The target is phage baseplate assembly protein W.

Target sequence: MSKPFLGIGVGFPINLDTKGDFQVAEYEESVRQSIVIILGTAKGERAMRPDFGCSIYDLVFEPNSPATAGKVSQAIQEALLFFEPRIDVIDVRVQSPIPEQMLVNIDYQVRATNNVFNLVYPFYLEGSAG

Starting minibinder sequence: SLLKELVDVVEDAVEKIEDKDVKKKAKELRDEIKEAYKNIESKEDIQKFEILGAKFAYHLYQNGYKDLAFDTAMSDLQVYRYYNN

Folding the sequences together gives this model.
């Protein structure tokens, strides 16, 4: 089995030849971009695909609590498992630097390259107990 | 075909962009996508095509066209799923 976009677990870019130059970096960036799009979509927003997107936006009126943080983490893991086949999610950690904001840290591994990335996704609550 | 569906989604999205600067960049990416489509011969070519589709979707997303971005991203991921097992 060939991994034509591999070459990579080691510094960016790894496969600099005429055929593969920047290929790994572009691929990994396309994965990150897809994650942002998936997390940025409210579930049910598409009439033809009501199951598409992330259900964290159903949580905007909940209090900023450990229970809500757990629901946010679960919603993100479910969305990425369902819609982003190119990664394995390693960990999702939620921090609340202020009552109306959750910073979601997502550690993921790109399957084809084995490189691990962190993405921080800010999520804002309207119903914070603040 | 899934490949042609992505091209069609991209063409439709370009026509719906109102902002001139956003549309200009979208047309440049659309042209790259169409050229990549015409030149597909290998799995490596399909991966390049898919990466361009993702760039197009993200351009739309960053510029507030989230519905069009999601349509494009999902078409693009279906290409990935079908051709990467």
């Amino acid at each position: 089995m060939s991994k034509p976009f591999l070459g990579i677990g080691v510094g960016f870019p790894i496969n600099l030849d005429t055929k593969g130059d920047f290929q790994v970096a572009e691929y990994e960036e396309s994965v990150r971009q897809s994650i942002v799009i998936i997390l940025g979509t409210a579930k049910g927003e598409r009439a033809m695909r009501p199951d598409f997107g992330c259900s964290i936006y159903d949580l905007v009126f909940e209090p900023n609590s450990p229970a809500t943080a757990g629901k946010v983490s679960q919603a993100i893991q479910e969305a990425l498992l369902f819609f982003e086949p190119r990664i394995d999610v390693i960990d999702v950690r939620v921090q609340s630097p202020i009552p109306e904001q959750m910073l979601v840290n997502i550690d993921y591994q790109v399957r084809a390259t084995n490189n691990v990335f962190n993405l921080v996704y800010p999520f804002y609550l309207e119903g914070s107990a603040g | 075909s899934l490949l042609k569906e992505l091209v069609d989604v991209v063409e439709d999205a370009v026509e719906k962009i109102e902002d001139k600067d956003v549309k200009k960049k979208a047309k440049e990416l659309r042209d790259e996508i169409k050229e990549a489509y015409k030149n597909i011969e290998s799995k490596e070519d399909i991966q390049k095509f898919e990466i361009l589709g993702a760039k197009f979707a993200y351009h739309l997303y960053q510029n507030g066209y989230k519905d069009l971005a999601f349509d494009t991203a999902m078409s693009d991921l279906q290409v990935y799923r079908y051709y990467n097992n």

All structures and binding effects here are computed predictions, which only experiments could confirm.

With the starting design as our baseline, we begin with leucine in place of Ala57, in the binder's third helix. The baseline has no reliable placement on the target, so we cannot say what the alanine touches. This mutant is predicted to bind more weakly. Its placement is also uncertain, leaving the loss unexplained.

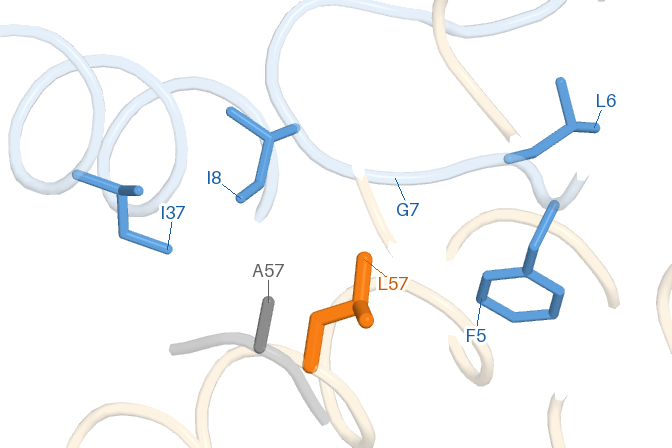
Leucine (new side chain, orange) in place of Ala57 (old side chain, gray), with target residues including Phe5, Ile8 and Ile37 in blue. Throughout, dashed lines are the polar contacts of just the one model drawn; only those that persist from model to model count as bonds in the text.

Next door, we look at serine in place of Tyr58, whose partners are likewise unknown. The change is predicted to impair binding. Losing a large ring might remove useful surface, but no dependable structure backs that up.

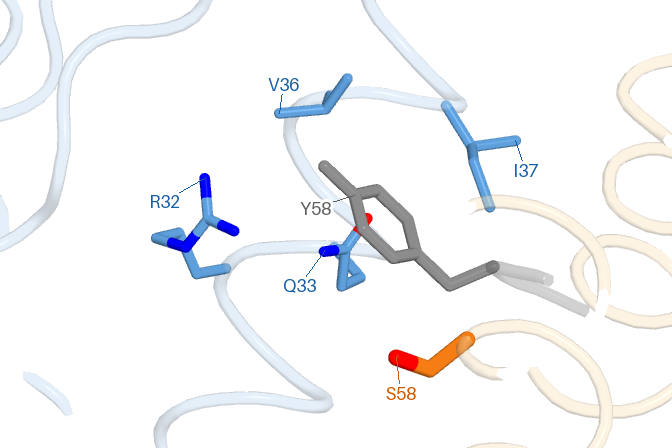
Serine in place of Tyr58, with target Gln33, Val36 and Ile37.

On the same helix comes tyrosine in place of Lys55, exchanging a positive charge with no assigned partner for an aromatic ring. The mutant is predicted to bind more weakly. Its position on the target remains unresolved, and so does the reason.

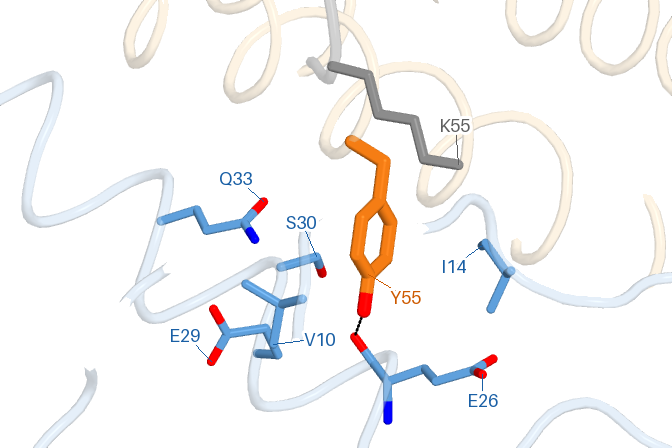
Tyrosine in place of Lys55, with target Glu26, Glu29 and Gln33.

Over in the fourth helix, consider glutamine in place of Leu77, again without known contacts to guide us. This is predicted to impair binding. The site may prefer a hydrophobic side chain, although the modelled complex is too uncertain to show why.

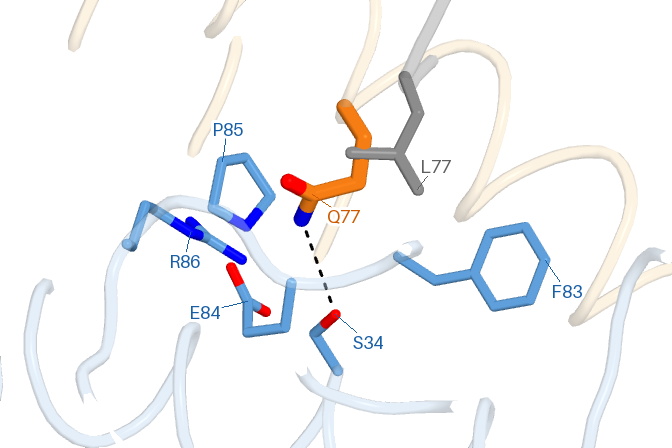
Glutamine in place of Leu77, with target Phe83, Pro85 and Arg86.

Back in the third helix, glutamate in place of Ile51 puts a charge at a nonpolar position whose surroundings we cannot yet define. The resulting design is predicted to bind more weakly, and it offers no trustworthy contacts to interpret.

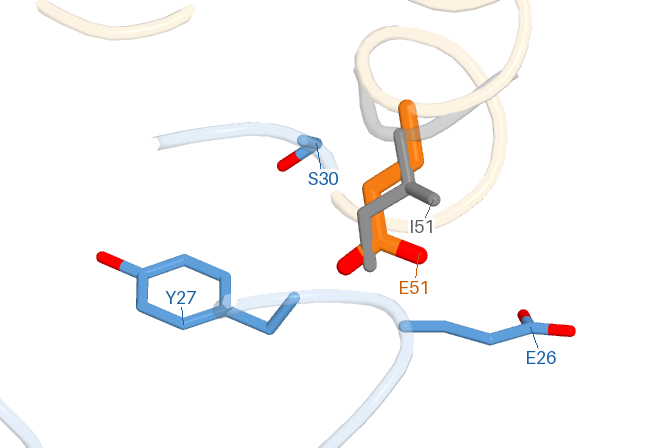
Glutamate in place of Ile51, with target Glu26, Tyr27 and Ser30.

Now pair glutamate in place of Ile51 with tyrosine in place of Arg81, in the fourth helix. Neither original residue has established contacts. Together the changes are predicted to impair binding. No clear binding mode emerges, and we cannot separate out the tyrosine's effect.

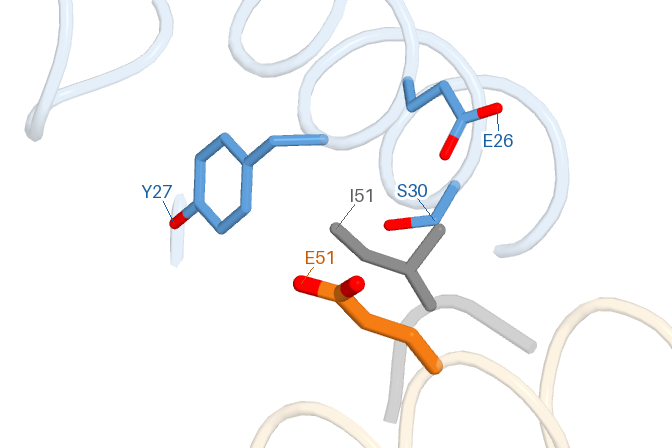
Glutamate in place of Ile51 in the double mutant, with target Glu26, Tyr27 and Ser30.

What about reversing a charge, with glutamate in place of Lys55, whose partners are still undefined? This mutant is predicted to bind more weakly, with no reliable structure to explain it. The starting design remains our baseline.

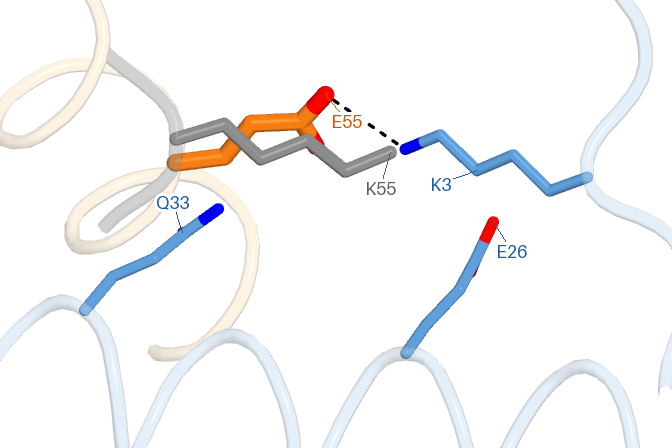
Glutamate in place of Lys55, with target Lys3, Glu26 and Gln33.

One position earlier, we have glutamate in place of Ala54, another third-helix residue with unknown contacts. The change is predicted to improve binding, and the binder now takes up a well-defined position. Glu54 lies against Ser30, Gln33 and Ser34 on a target helix and hydrogen-bonds to the backbone of Ser34. The longer side chain probably reaches surface that alanine cannot. This becomes the baseline.

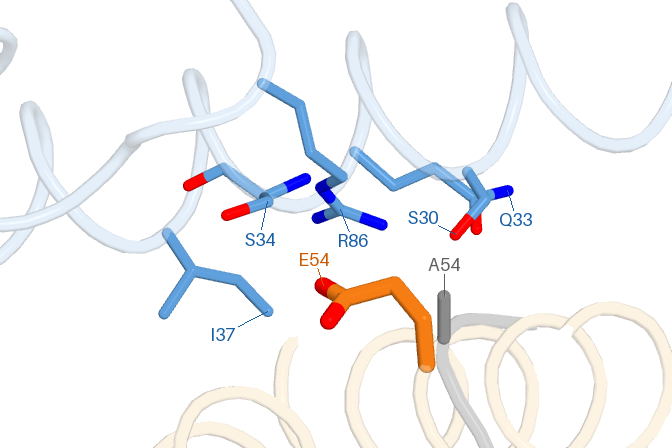
Glutamate in place of Ala54, with target Ser30, Gln33 and Ser34.

From there, take histidine in place of Ile51. The isoleucine rests against the target's Tyr27 and Ser30. This mutant is predicted to bind far more weakly, and it can no longer be placed reliably. Together with the earlier glutamate result at this position, that suggests a need for nonpolar packing beside the tyrosine ring. We keep isoleucine.

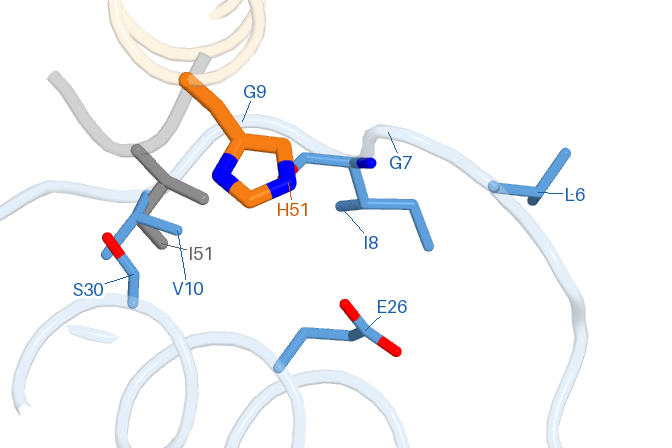
Histidine in place of Ile51, with target Ile8, Val10, Glu26 and Ser30.

Farther along the third helix is phenylalanine in place of Tyr61, which contacts the target's Val36, Ile37 and Gly40. Removing the hydroxyl is predicted to improve binding. The ring keeps the same neighbours, so the likely benefit is that a polar group no longer sits against a nonpolar patch. Phe61 joins the baseline.

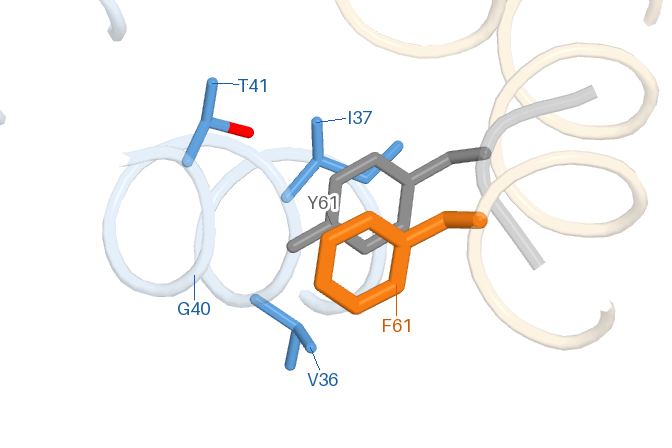
Phenylalanine in place of Tyr61, with target Val36, Ile37 and Gly40.

Toward the helix's other end, we try valine in place of Gln47, which leans on the target's Tyr27. The mutant is predicted to bind more tightly. Valine meets that same tyrosine, and its compact hydrocarbon surface plausibly suits the ring better than a flexible amide does. We carry Val47 forward.

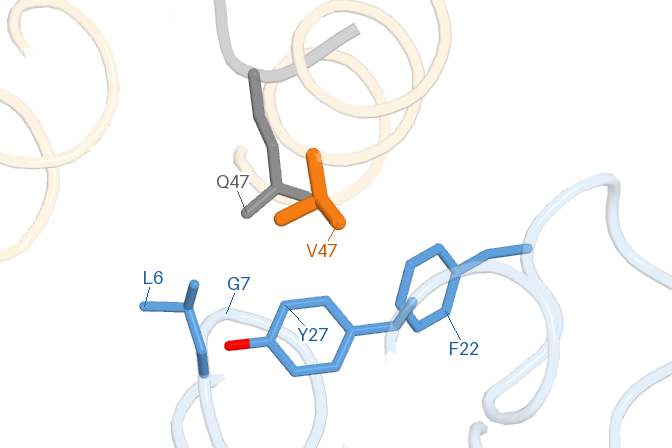
Valine in place of Gln47, with target Phe22 and Tyr27.

A turn away comes valine in place of Ile51, which in this baseline touches the target's Glu26, Tyr27 and Ser30. Predicted binding is about the same. Valine preserves those contacts, suggesting that branched, nonpolar character matters more here than the extra carbon. The baseline retains Ile51.

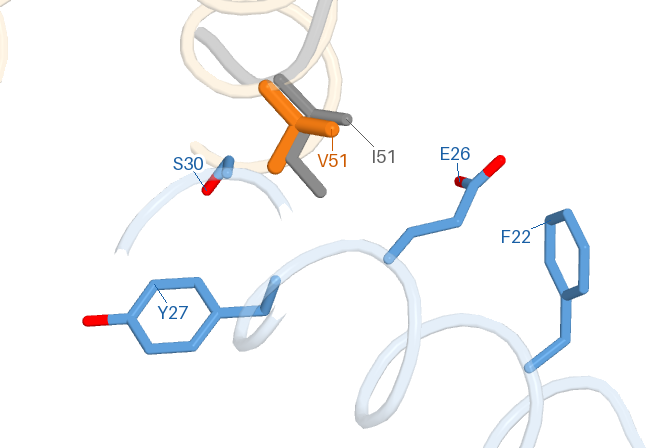
Valine in place of Ile51, with target Glu26, Tyr27 and Ser30.

In the fourth helix, consider aspartate in place of Met74, which sits against the target's Phe83. The mutant is predicted to bind about as tightly as the baseline. Asp74 gives up Phe83 for a salt bridge with the target's Arg49. Elsewhere, binder residues Asp67, Phe70 and Ala73 pick up contacts with target Arg46, Arg49 and Ile37, respectively. These gains may be offset by the lost hydrophobic contact and the cost of stripping water from charges. Methionine stays.

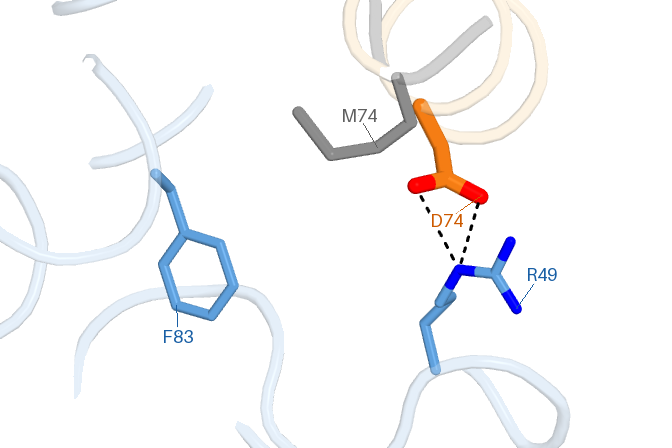
Aspartate in place of Met74, with target Arg49 and Phe83.

Next is lysine in place of Glu44, early in the third helix, where the glutamate makes no lasting contact with the target. The reversal leaves predicted binding essentially unchanged. Lysine only grazes the target's Gln23, so this position is probably too peripheral for its charge to matter much. We keep Glu44.

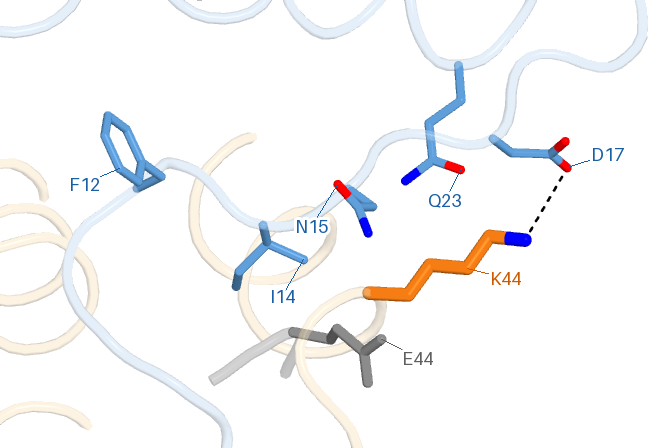
Lysine in place of Glu44, with target Asn15, Asp17 and Gln23.

Now we put isoleucine in place of Glu54. The glutamate currently touches the target's Ser30 and Ser34, with its hydrogen bond to the Ser34 backbone. This mutant is predicted to bind more tightly. Isoleucine cannot make that bond, but it fits against Ser30, Gln33 and Ser34. Meanwhile, binder Ala73 and Arg81 gain contacts with target Ile37 and Pro85, respectively, and binder Leu77 loses target Phe83. Glutamate's advantage over alanine may therefore have come mostly from filling space, which isoleucine does without burying a charge. Ile54 enters the baseline.

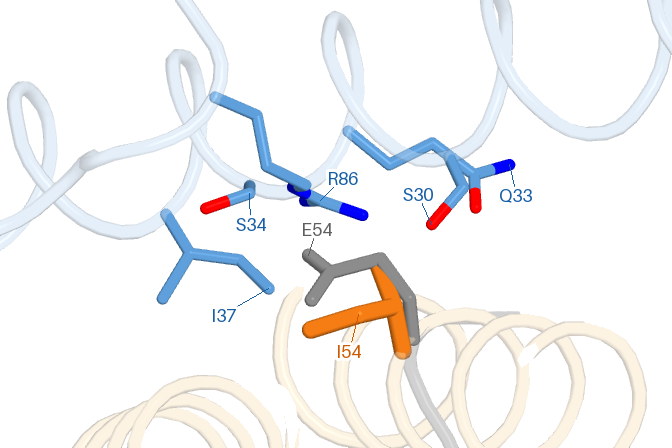
Isoleucine in place of Glu54, with target Ser30, Gln33 and Ser34.

Then two changes arrive together, tyrosine in place of Ile54 and methionine in place of Phe70. The isoleucine touches target Ser30, Gln33 and Ser34, while the phenylalanine, in the fourth helix, touches target Thr41, Arg46, Phe52 and Phe83. The pair is predicted to improve binding, and both go into the baseline.

Tyr54 keeps the serines and trades Gln33 for the target's loop residue Arg86, while Met70 retains only Phe52. The binder also shifts. Its Met74 meets target Phe52 and its Leu77 regains Phe83, as Ala73 and Arg81 lose their recent packing. Perhaps the tyrosine's reach and the methionine's flexibility let the helices settle more comfortably, but we cannot credit either change alone.

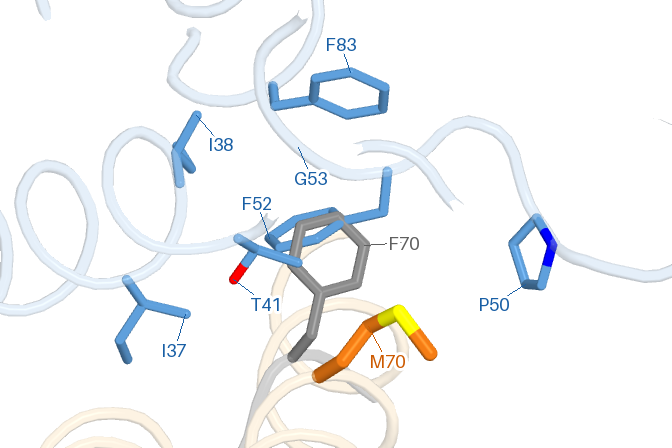
Methionine in place of Phe70 in the double mutant, with target Thr41, Phe52 and Phe83.

Staying in the fourth helix, take lysine in place of Ala73, which just brushes the target's Ile37 and Phe52. The change is predicted to impair binding. Yet lysine contacts target Ser34, Ile38 and Phe52, and hydrogen-bonds to Ser34 and the backbone of Phe83. Pushing a long, charged side chain into this largely hydrophobic space probably costs more than those bonds repay. Alanine remains.

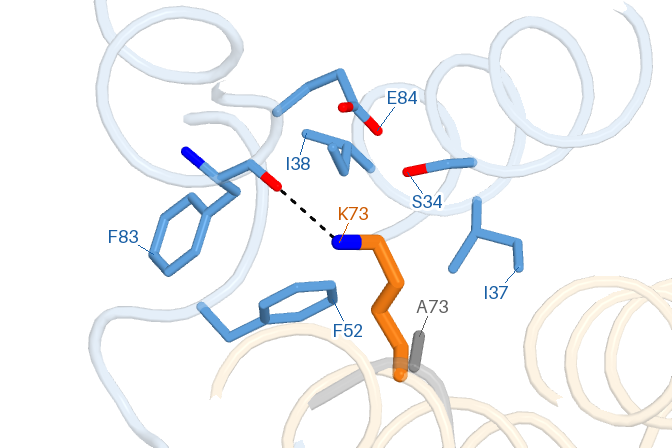
Lysine in place of Ala73, with target Ser34, Ile38, Phe52 and Phe83.

The best design overall thus differs from the start by Val47, Tyr54, Phe61 and Met70. It is predicted to bind far more tightly than the starting design, with a confidently modelled interface.

Its sequence is: SLLKELVDVVEDAVEKIEDKDVKKKAKELRDEIKEAYKNIESKEDIVKFEILGYKFAYHLFQNGYKDLAMDTAMSDLQVYRYYNN

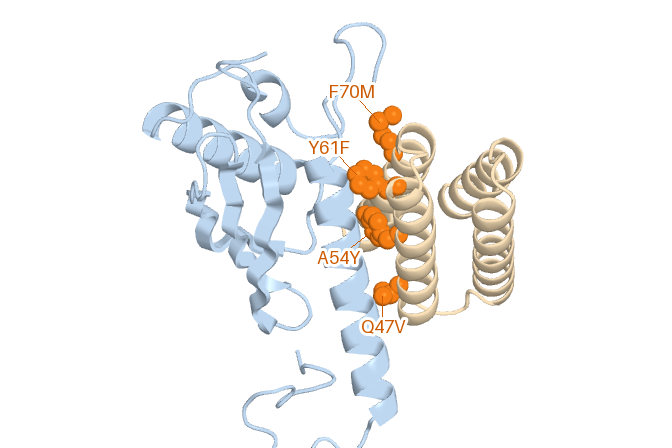
The final complex, with the target pale blue, the binder pale orange and side chains that differ from the start as orange spheres.

So what does this target want? The predictions favor a largely hydrophobic and aromatic face spread across two binder helices. On the third helix, that means branched, nonpolar residues at 47 and 51 against the target's Tyr27, and a substantial, preferably uncharged side chain at 54 against Ser30 and Ser34. Aromatic rings follow, with binder Tyr58 on target Gln33, Val36 and Ile37, and binder Phe61 on Ile37 and Gly40.

On the fourth helix, the modelled binder sets methionines at 70 and 74 against target Phe52, leucine at 77 against Phe83 and Pro85, and tyrosine at 80 against Pro85 and Arg86. Its Lys66 and Arg81 donate hydrogen bonds to the target backbone at Gly40 and Phe82, respectively, though positions 66 and 80 are never varied here.

The predictions argue against histidine or glutamate at binder position 51 and lysine at 73. In the poorly placed starting design, they also disfavor tyrosine or glutamate at 55, leucine at 57, serine at 58 and glutamine at 77. On this surface they tend to reward snug, uncharged packing, and an extra hydrogen bond or salt bridge is no guarantee of tighter predicted binding.